# Designing a nanobody against ribosome-binding factor A

The target is ribosome-binding factor A from an unclassified Spirochaetota bacterium.

Target sequence: MDYRTQKLEELIKEKLSLLLVKGLKDPRLLDSFITILDVKLARDGRSAKVIISVIGSEKEKSDAIRGFESARGFIQMKIGKELRVKYIPHLYFQLDDETEDRVRLVHRLIELERGEE

Starting nanobody, numbered sequentially along the chain: QVQLQESGGGLVQAGGSLRLSCTYSGQTSSINGFGWFRQAPGKERETVATIKLDNGKTQYADAVKGRFTISRDNAKDTVYLEMNSLKPEDTAVYYCASIRSRGLDSSFLNWGQGTQVTVSS

The structures and binding effects described here, however plausible, are computed rather than measured.

## Step 1: N32Y, G56D, S106N and F108G

In the nanobody, N32 in CDR1 grazes target F33 and S106 in CDR3 rests against target T35, while G56 and F108 make no lasting contact. The mutant ranks lower and is dropped. It has no reliable pose, so the loss cannot be traced to any one mutation.

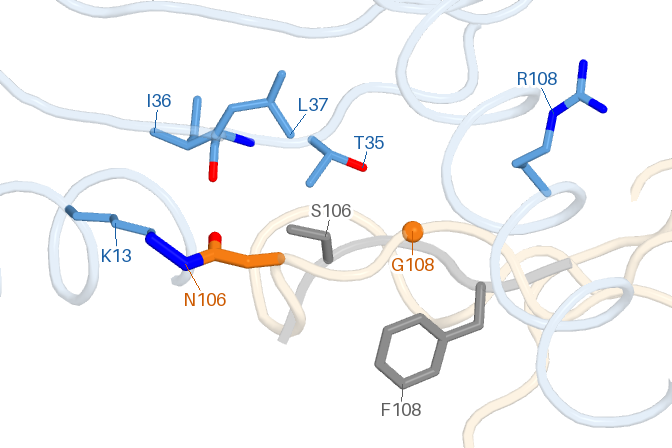
S106N and F108G near target T35, I36 and R108, with old side chains in gray, new ones in orange and target residues in blue. Throughout, dashed lines are the polar contacts of just the one model drawn; the text counts only contacts that most of the models share.

## Step 2: S106N

This time the serine against target T35 changes alone. Predicted binding is about the same, and the parent sequence stays. The pose moves, N106 finds no steady partner, and neighboring S107 loses its hydrogen bonding to target T35. Those contacts seem dispensable here.

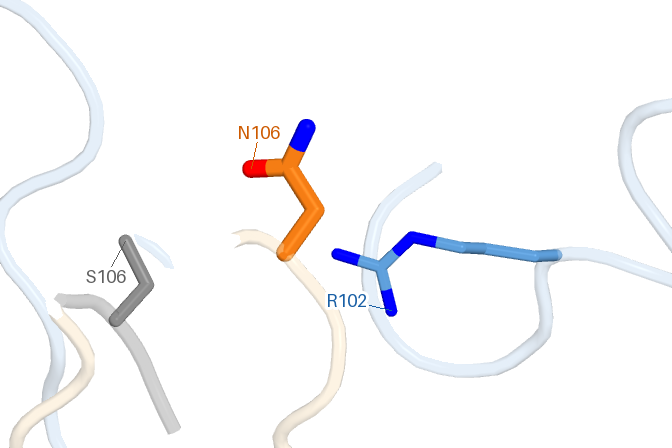
S106N with target R102, the old binder overlaid on the new pose.

## Step 3: I99W and F108L

I99 in CDR3 sits against target F33 and I55, a hydrophobic patch on the target's strands, and F108 has no steady partner. The pair is predicted to diminish binding and is discarded. No dependable pose emerges. Tryptophan may be too large for the patch, though it is not tested alone.

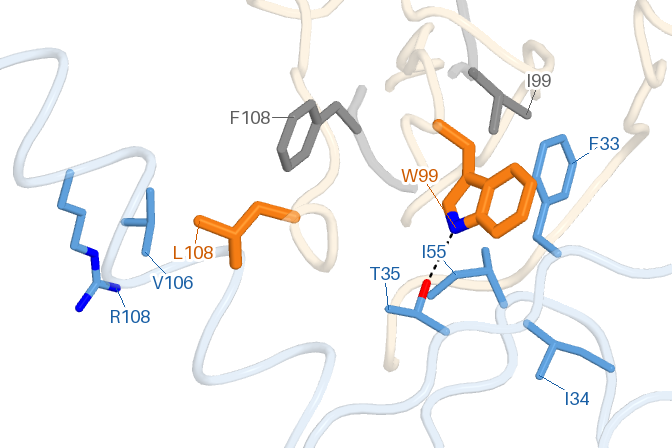
I99W and F108L near target F33, T35 and I55.

## Step 4: F108I

The nanobody's unengaged F108 becomes a smaller, branched hydrophobic residue. This design ranks higher and becomes the parent sequence.

I108 lightly brushes target I55, I110 and E113. The pose shifts, bringing binder L104 against target S17, while S106 and S107 give up some contact with target T35. Since isoleucine itself touches so little, the gain may come from letting CDR3 settle differently.

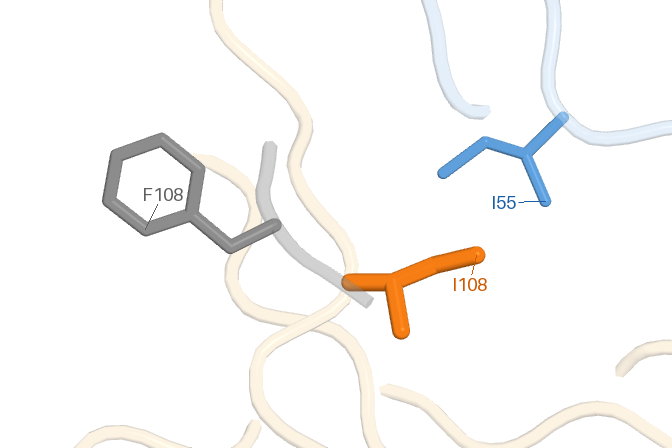
F108I beside target I55, the old binder overlaid on the new pose.

## Step 5: L104P

L104 in CDR3 now nestles among target S17, L20, I34, I36 and F68, and its backbone hydrogen-bonds with S17 and I36. With proline, the nanobody is predicted to bind far more weakly, so leucine stays.

The pose changes and P104 holds no steady contact. Proline lacks a backbone NH and has little reach, so it probably sacrifices hydrogen bonding and hydrophobic packing together.

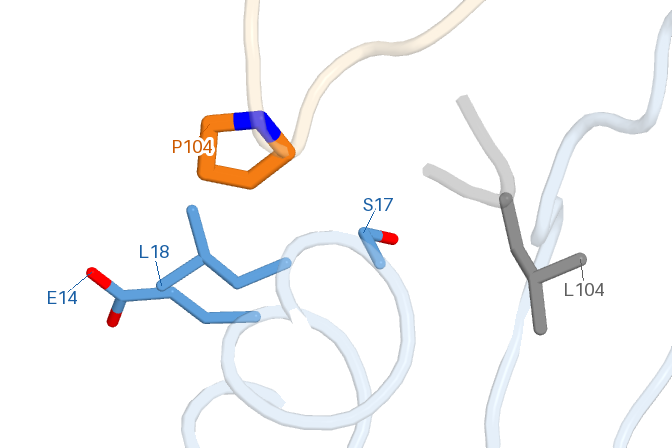
L104P near target E14, S17 and L18, the old binder overlaid on the new pose.

## Step 6: K52R and D105P

K52 in CDR2 lies against target D31 and F33, and D105 in CDR3 pairs backbone to backbone with target I34. The mutant ranks lower and is set aside.

In a shifted pose, R52 keeps lysine's partners and adds a hydrogen bond to the backbone of target S32, while P105 loses contact. Broken backbone pairing is a plausible cause, but arginine may share the blame.

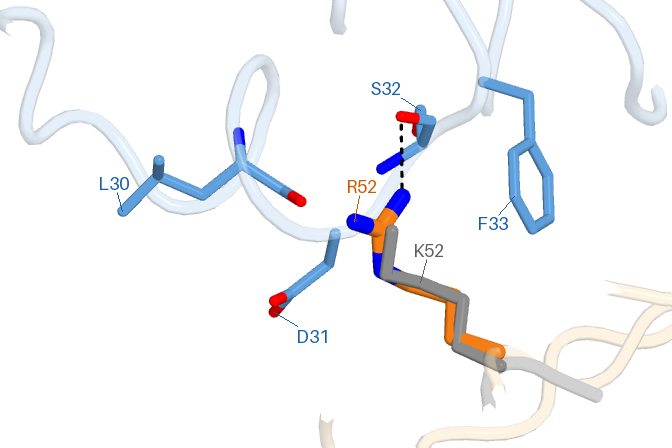
K52R beside target L30, D31, S32 and F33.

## Step 7: Q59N, L104Y, S106N and L109N

Q59 in CDR2 hydrogen-bonds to target S32 and the backbone of D31, and touches E60. In CDR3, L104 sits among target S17, L20, I34, I36 and F68, S106 touches F33 and hydrogen-bonds with I34 and T35, and L109 skims I110. Together the mutations are predicted to boost binding, and all four carry forward.

The nanobody repositions. Y104 lies across target S17, L18 and V21, a helical surface that plausibly suits a broad ring. N106 touches target F33 and hydrogen-bonds to the I34 backbone and to T35. N59 retains target D31 and E60, and N109 has no steady partner. Binder D105 gains target T35, while framework F37 and CDR2's T50 lose their packing. No single mutation can claim the improvement.

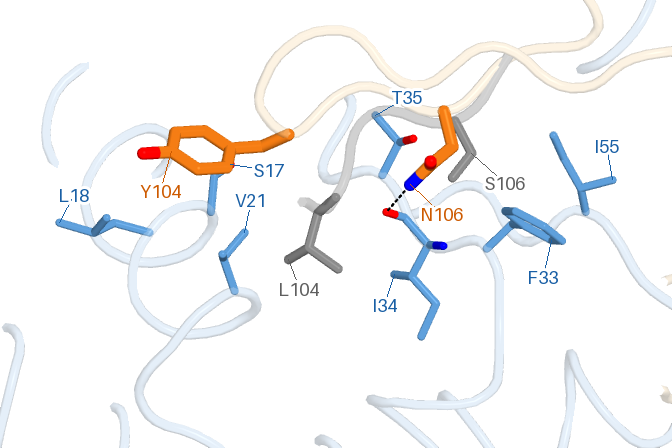
L104Y and S106N with target S17, L18, V21, F33, I34 and T35, the old binder overlaid on the new pose.

## Step 8: G33W and I99Y

The nanobody's G33, in CDR1, is just within reach of target F33, and I99 covers target F33 and I55. This variant ranks far lower and is abandoned. It cannot be placed with confidence, perhaps because the added rings crowd target F33.

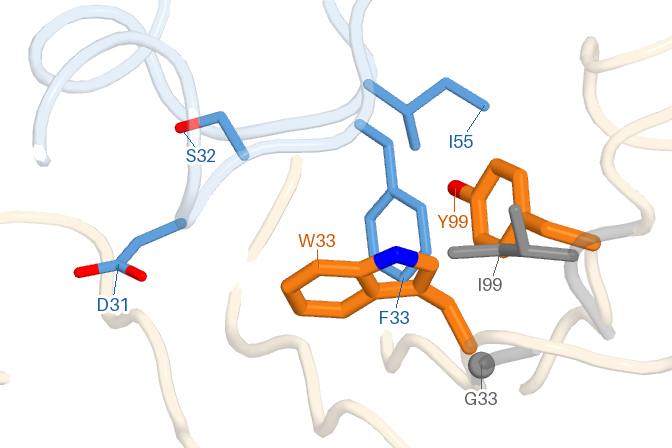
G33W and I99Y near target F33 and I55, the variant overlaid on the earlier design's pose.

## Step 9: N32D

Binder N32, which only grazes target F33, takes on a negative charge. Predicted binding becomes much weaker, and asparagine stays. D32 makes the same faint contact, and binder F37 and T50 even regain their packing against target I55 and F33, respectively. The contacts do not explain this result.

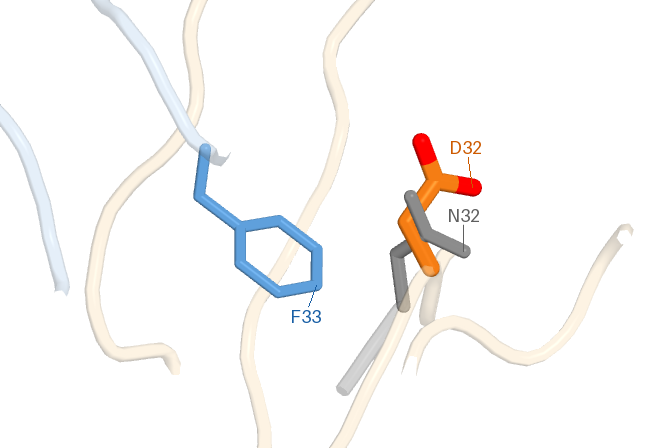
N32D beside target F33.

## Step 10: K52R and D105P

The pair from step 6 returns in the current parent sequence, where K52 meets target D31 and F33, and D105 touches target T35. It ranks far lower and is dropped, this time without a reliable pose. D105 was not pairing with the target's backbone here, so proline's rigidity or arginine's bulk may also matter.

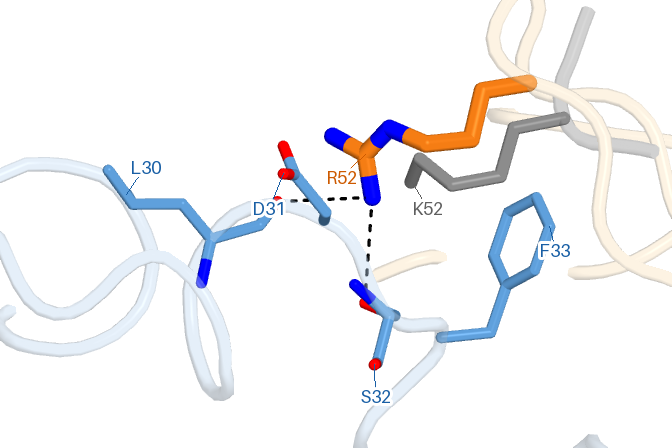
K52R with target L30, D31, S32 and F33.

## Step 11: I51M and S107F

I51 in CDR2 makes glancing contact with target F33, as S107 in CDR3 does with target I55. The mutant is predicted to bind more tightly and takes over as the parent sequence.

M51 remains peripheral, while F107 settles against target R108. In CDR2, K52 adds contact with target S32 and N55 hydrogen-bonds to target D31. Aromatic rings pair well with arginine's flat, charged end, making F107 an appealing explanation, although M51 may contribute.

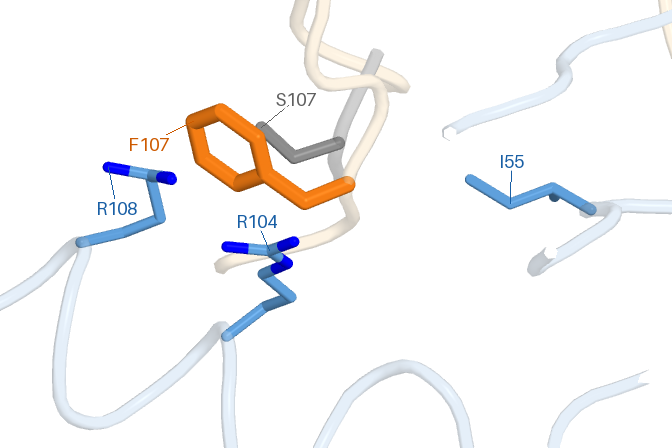
S107F near target I55, R104 and R108.

## Step 12: R102K and Y104E

R102 in CDR3 forms salt bridges with target E111 and E116, despite the like charge of target R108 nearby. Y104 covers target S17, L18 and V21. The pair ranks lower and is not kept.

The pose moves and K102 loses the salt bridges, perhaps because lysine is shorter and offers fewer hydrogen bonds. E104 keeps tyrosine's partners but puts a charge on a largely hydrophobic surface. Either could be costly.

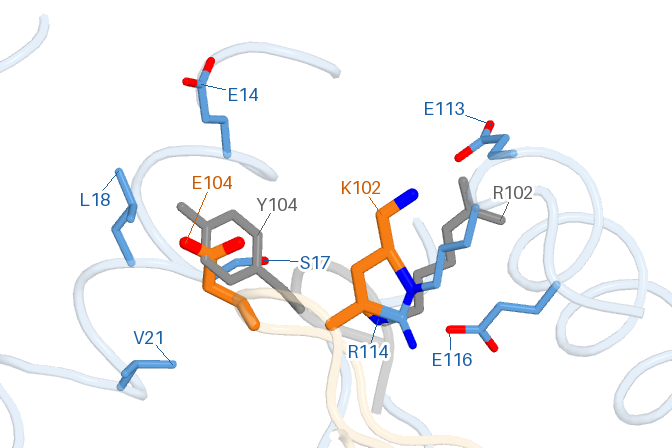
Y104E and R102K with target S17, L18, V21 and E116, the old binder overlaid on the new pose.

## Step 13: G33E

Binder G33, at the edge of target F33, is replaced by glutamate. The mutation is predicted to diminish binding sharply, so glycine remains. No trustworthy pose is found. As step 8 suggested, there may be little room for a large side chain, or the loop may need glycine's flexibility.

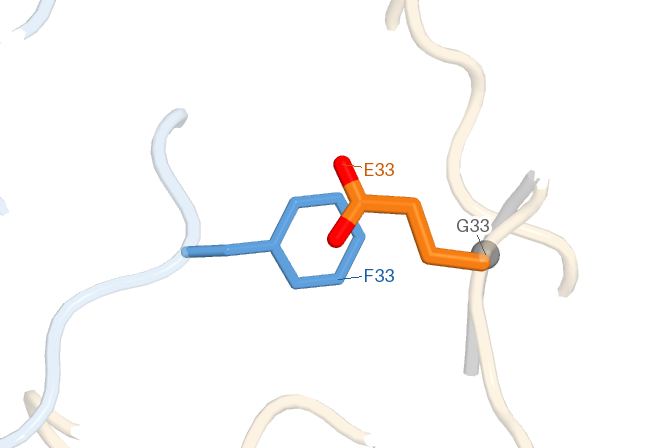
G33E beside target F33, the variant overlaid on the earlier design's pose.

## Step 14: K52S, R102K, N106R and I108G

K52 contacts target D31, S32 and F33, and R102 pairs with target E111 and E116. N106 engages target F33, I34 and T35, and I108 now rests against target I55. The combination ranks far lower and is discarded. With no convincing pose and so many contacts disturbed, the cause stays unresolved.

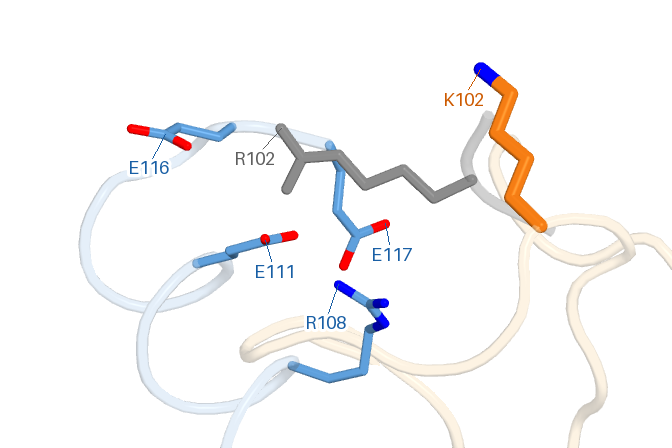
R102K near target R108, E111, E116 and E117, the variant overlaid on the earlier design's pose.

## Step 15: K52I

Only binder K52 changes, where it lies along target D31, S32 and F33. The nanobody is predicted to bind much more weakly, and lysine stays. The complex has no dependable pose. Lysine's slender chain can lie against an aromatic ring while its charge complements an aspartate, a fit that branched, neutral isoleucine probably cannot reproduce.

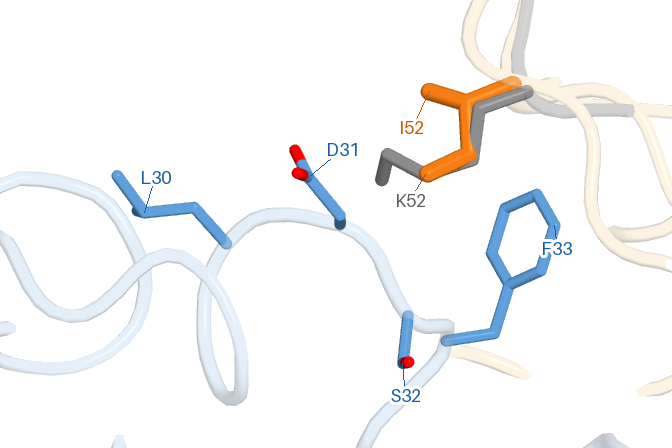
K52I beside target L30, D31, S32 and F33.

## Step 16: G33L and K52P

Binder G33 skims target F33, and K52 spans target D31, S32 and F33. This mutant ranks far lower and is set aside. Its placement is uncertain, but both positions have already proved sensitive alone, and proline could also distort CDR2.

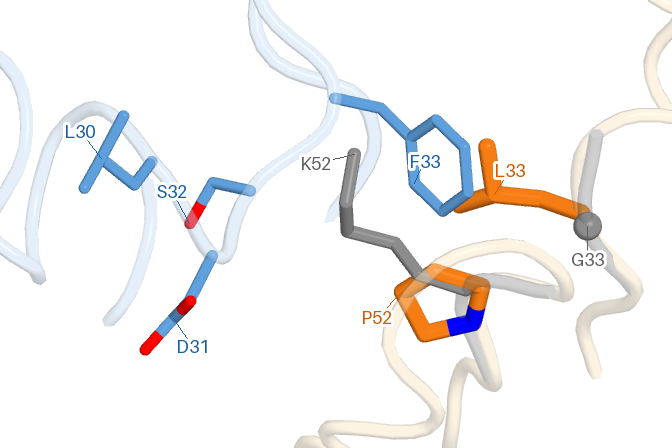
K52P and G33L near target D31, S32 and F33, the variant overlaid on the earlier design's pose.

## Step 17: K52T, Y104N, N106S and N109H

K52 meets target D31, S32 and F33, and Y104 covers target S17, L18 and V21. N106 engages target F33, I34 and T35, while N109 brushes target R108 and E117. Predicted binding is far weaker, leaving the parent sequence in place. There is no reliable pose. Shortening K52 and Y104 may remove useful packing, though neither change is isolated.

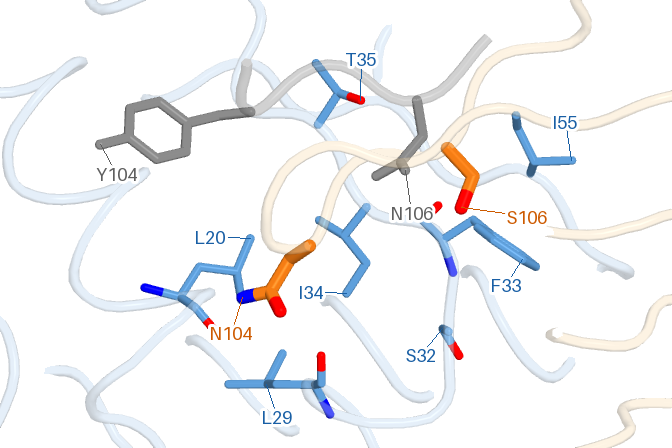
Y104N and N106S near target F33, I34 and T35, the variant overlaid on the earlier design's pose.

## Step 18: Y104M

The CDR3 tyrosine on target S17, L18 and V21 becomes methionine. The design ranks lower, so tyrosine is retained. M104 touches the same residues, which suggests that hydrophobicity alone is not enough. A broad, rigid ring may cover this helix better than a flexible chain.

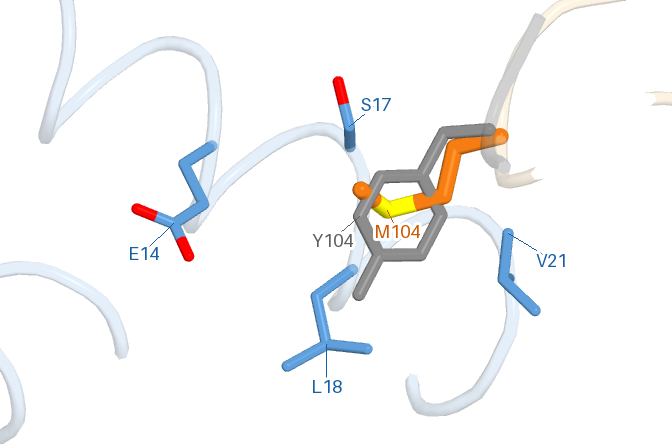
Y104M with target E14, S17, L18 and V21.

## Step 19: K52R and N106D

K52 lies along target D31, S32 and F33. N106 touches target F33 and hydrogen-bonds to the I34 backbone and, through its own backbone, to T35. The pair is predicted to diminish binding greatly and is dropped.

R52 keeps target D31 and F33 and hydrogen-bonds to the S32 backbone. D106 retains target F33 and T35 but loses the bond to I34, probably because aspartate cannot donate a hydrogen bond as asparagine does. Arginine appears only in lower-ranking variants, so it may contribute too.

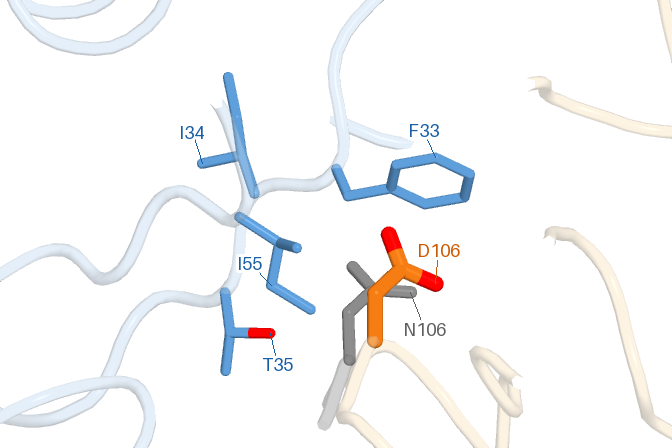
N106D beside target F33, I34, T35 and I55.

## The final design

The best design comes from step 11 and carries I51M, Q59N, L104Y, S106N, S107F, F108I and L109N. It ranks far higher than the starting nanobody, and its interface is predicted with confidence.

Final sequence: QVQLQESGGGLVQAGGSLRLSCTYSGQTSSINGFGWFRQAPGKERETVATMKLDNGKTNYADAVKGRFTISRDNAKDTVYLEMNSLKPEDTAVYYCASIRSRGYDNFINNWGQGTQVTVSS

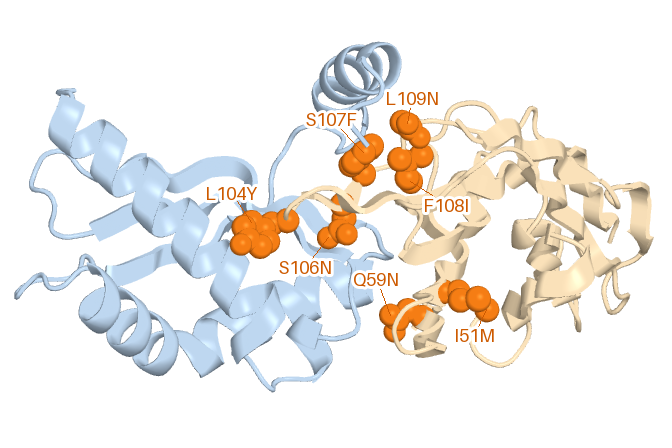
The final complex, with the target in pale blue, the nanobody in pale orange and side chains that differ from the start as orange spheres.

## What this target wants from a binder

On the target's strands, the predictions favor moderately sized hydrophobic residues: binder I99 against target F33 and I55, and I108 against I55. Binder N106 supplies hydrogen bonding to target I34 and T35. On the helix bearing target S17, L18 and V21, they favor an aromatic ring at binder position 104, where tyrosine outranks methionine.

Around target D31, the favored arrangement is a lysine at binder position 52, supported by hydrogen bonds from N55 and N59. Near the target's C-terminus, charges are matched: binder R102 pairs with target E111 and E116, and binder R100 with target E117. Binder D105 and F107 meet target R108 with a negative charge and a ring. These pairings appear in the final model, but none is tested alone.

The clearest things to avoid, according to single mutations, are acidic residues at binder positions 32 and 33, isoleucine at 52 and proline at 104. Combined mutations also argue, less directly, against other replacements of K52, bulk at 33 or 99, proline at 105, lysine at 102 and aspartate at 106.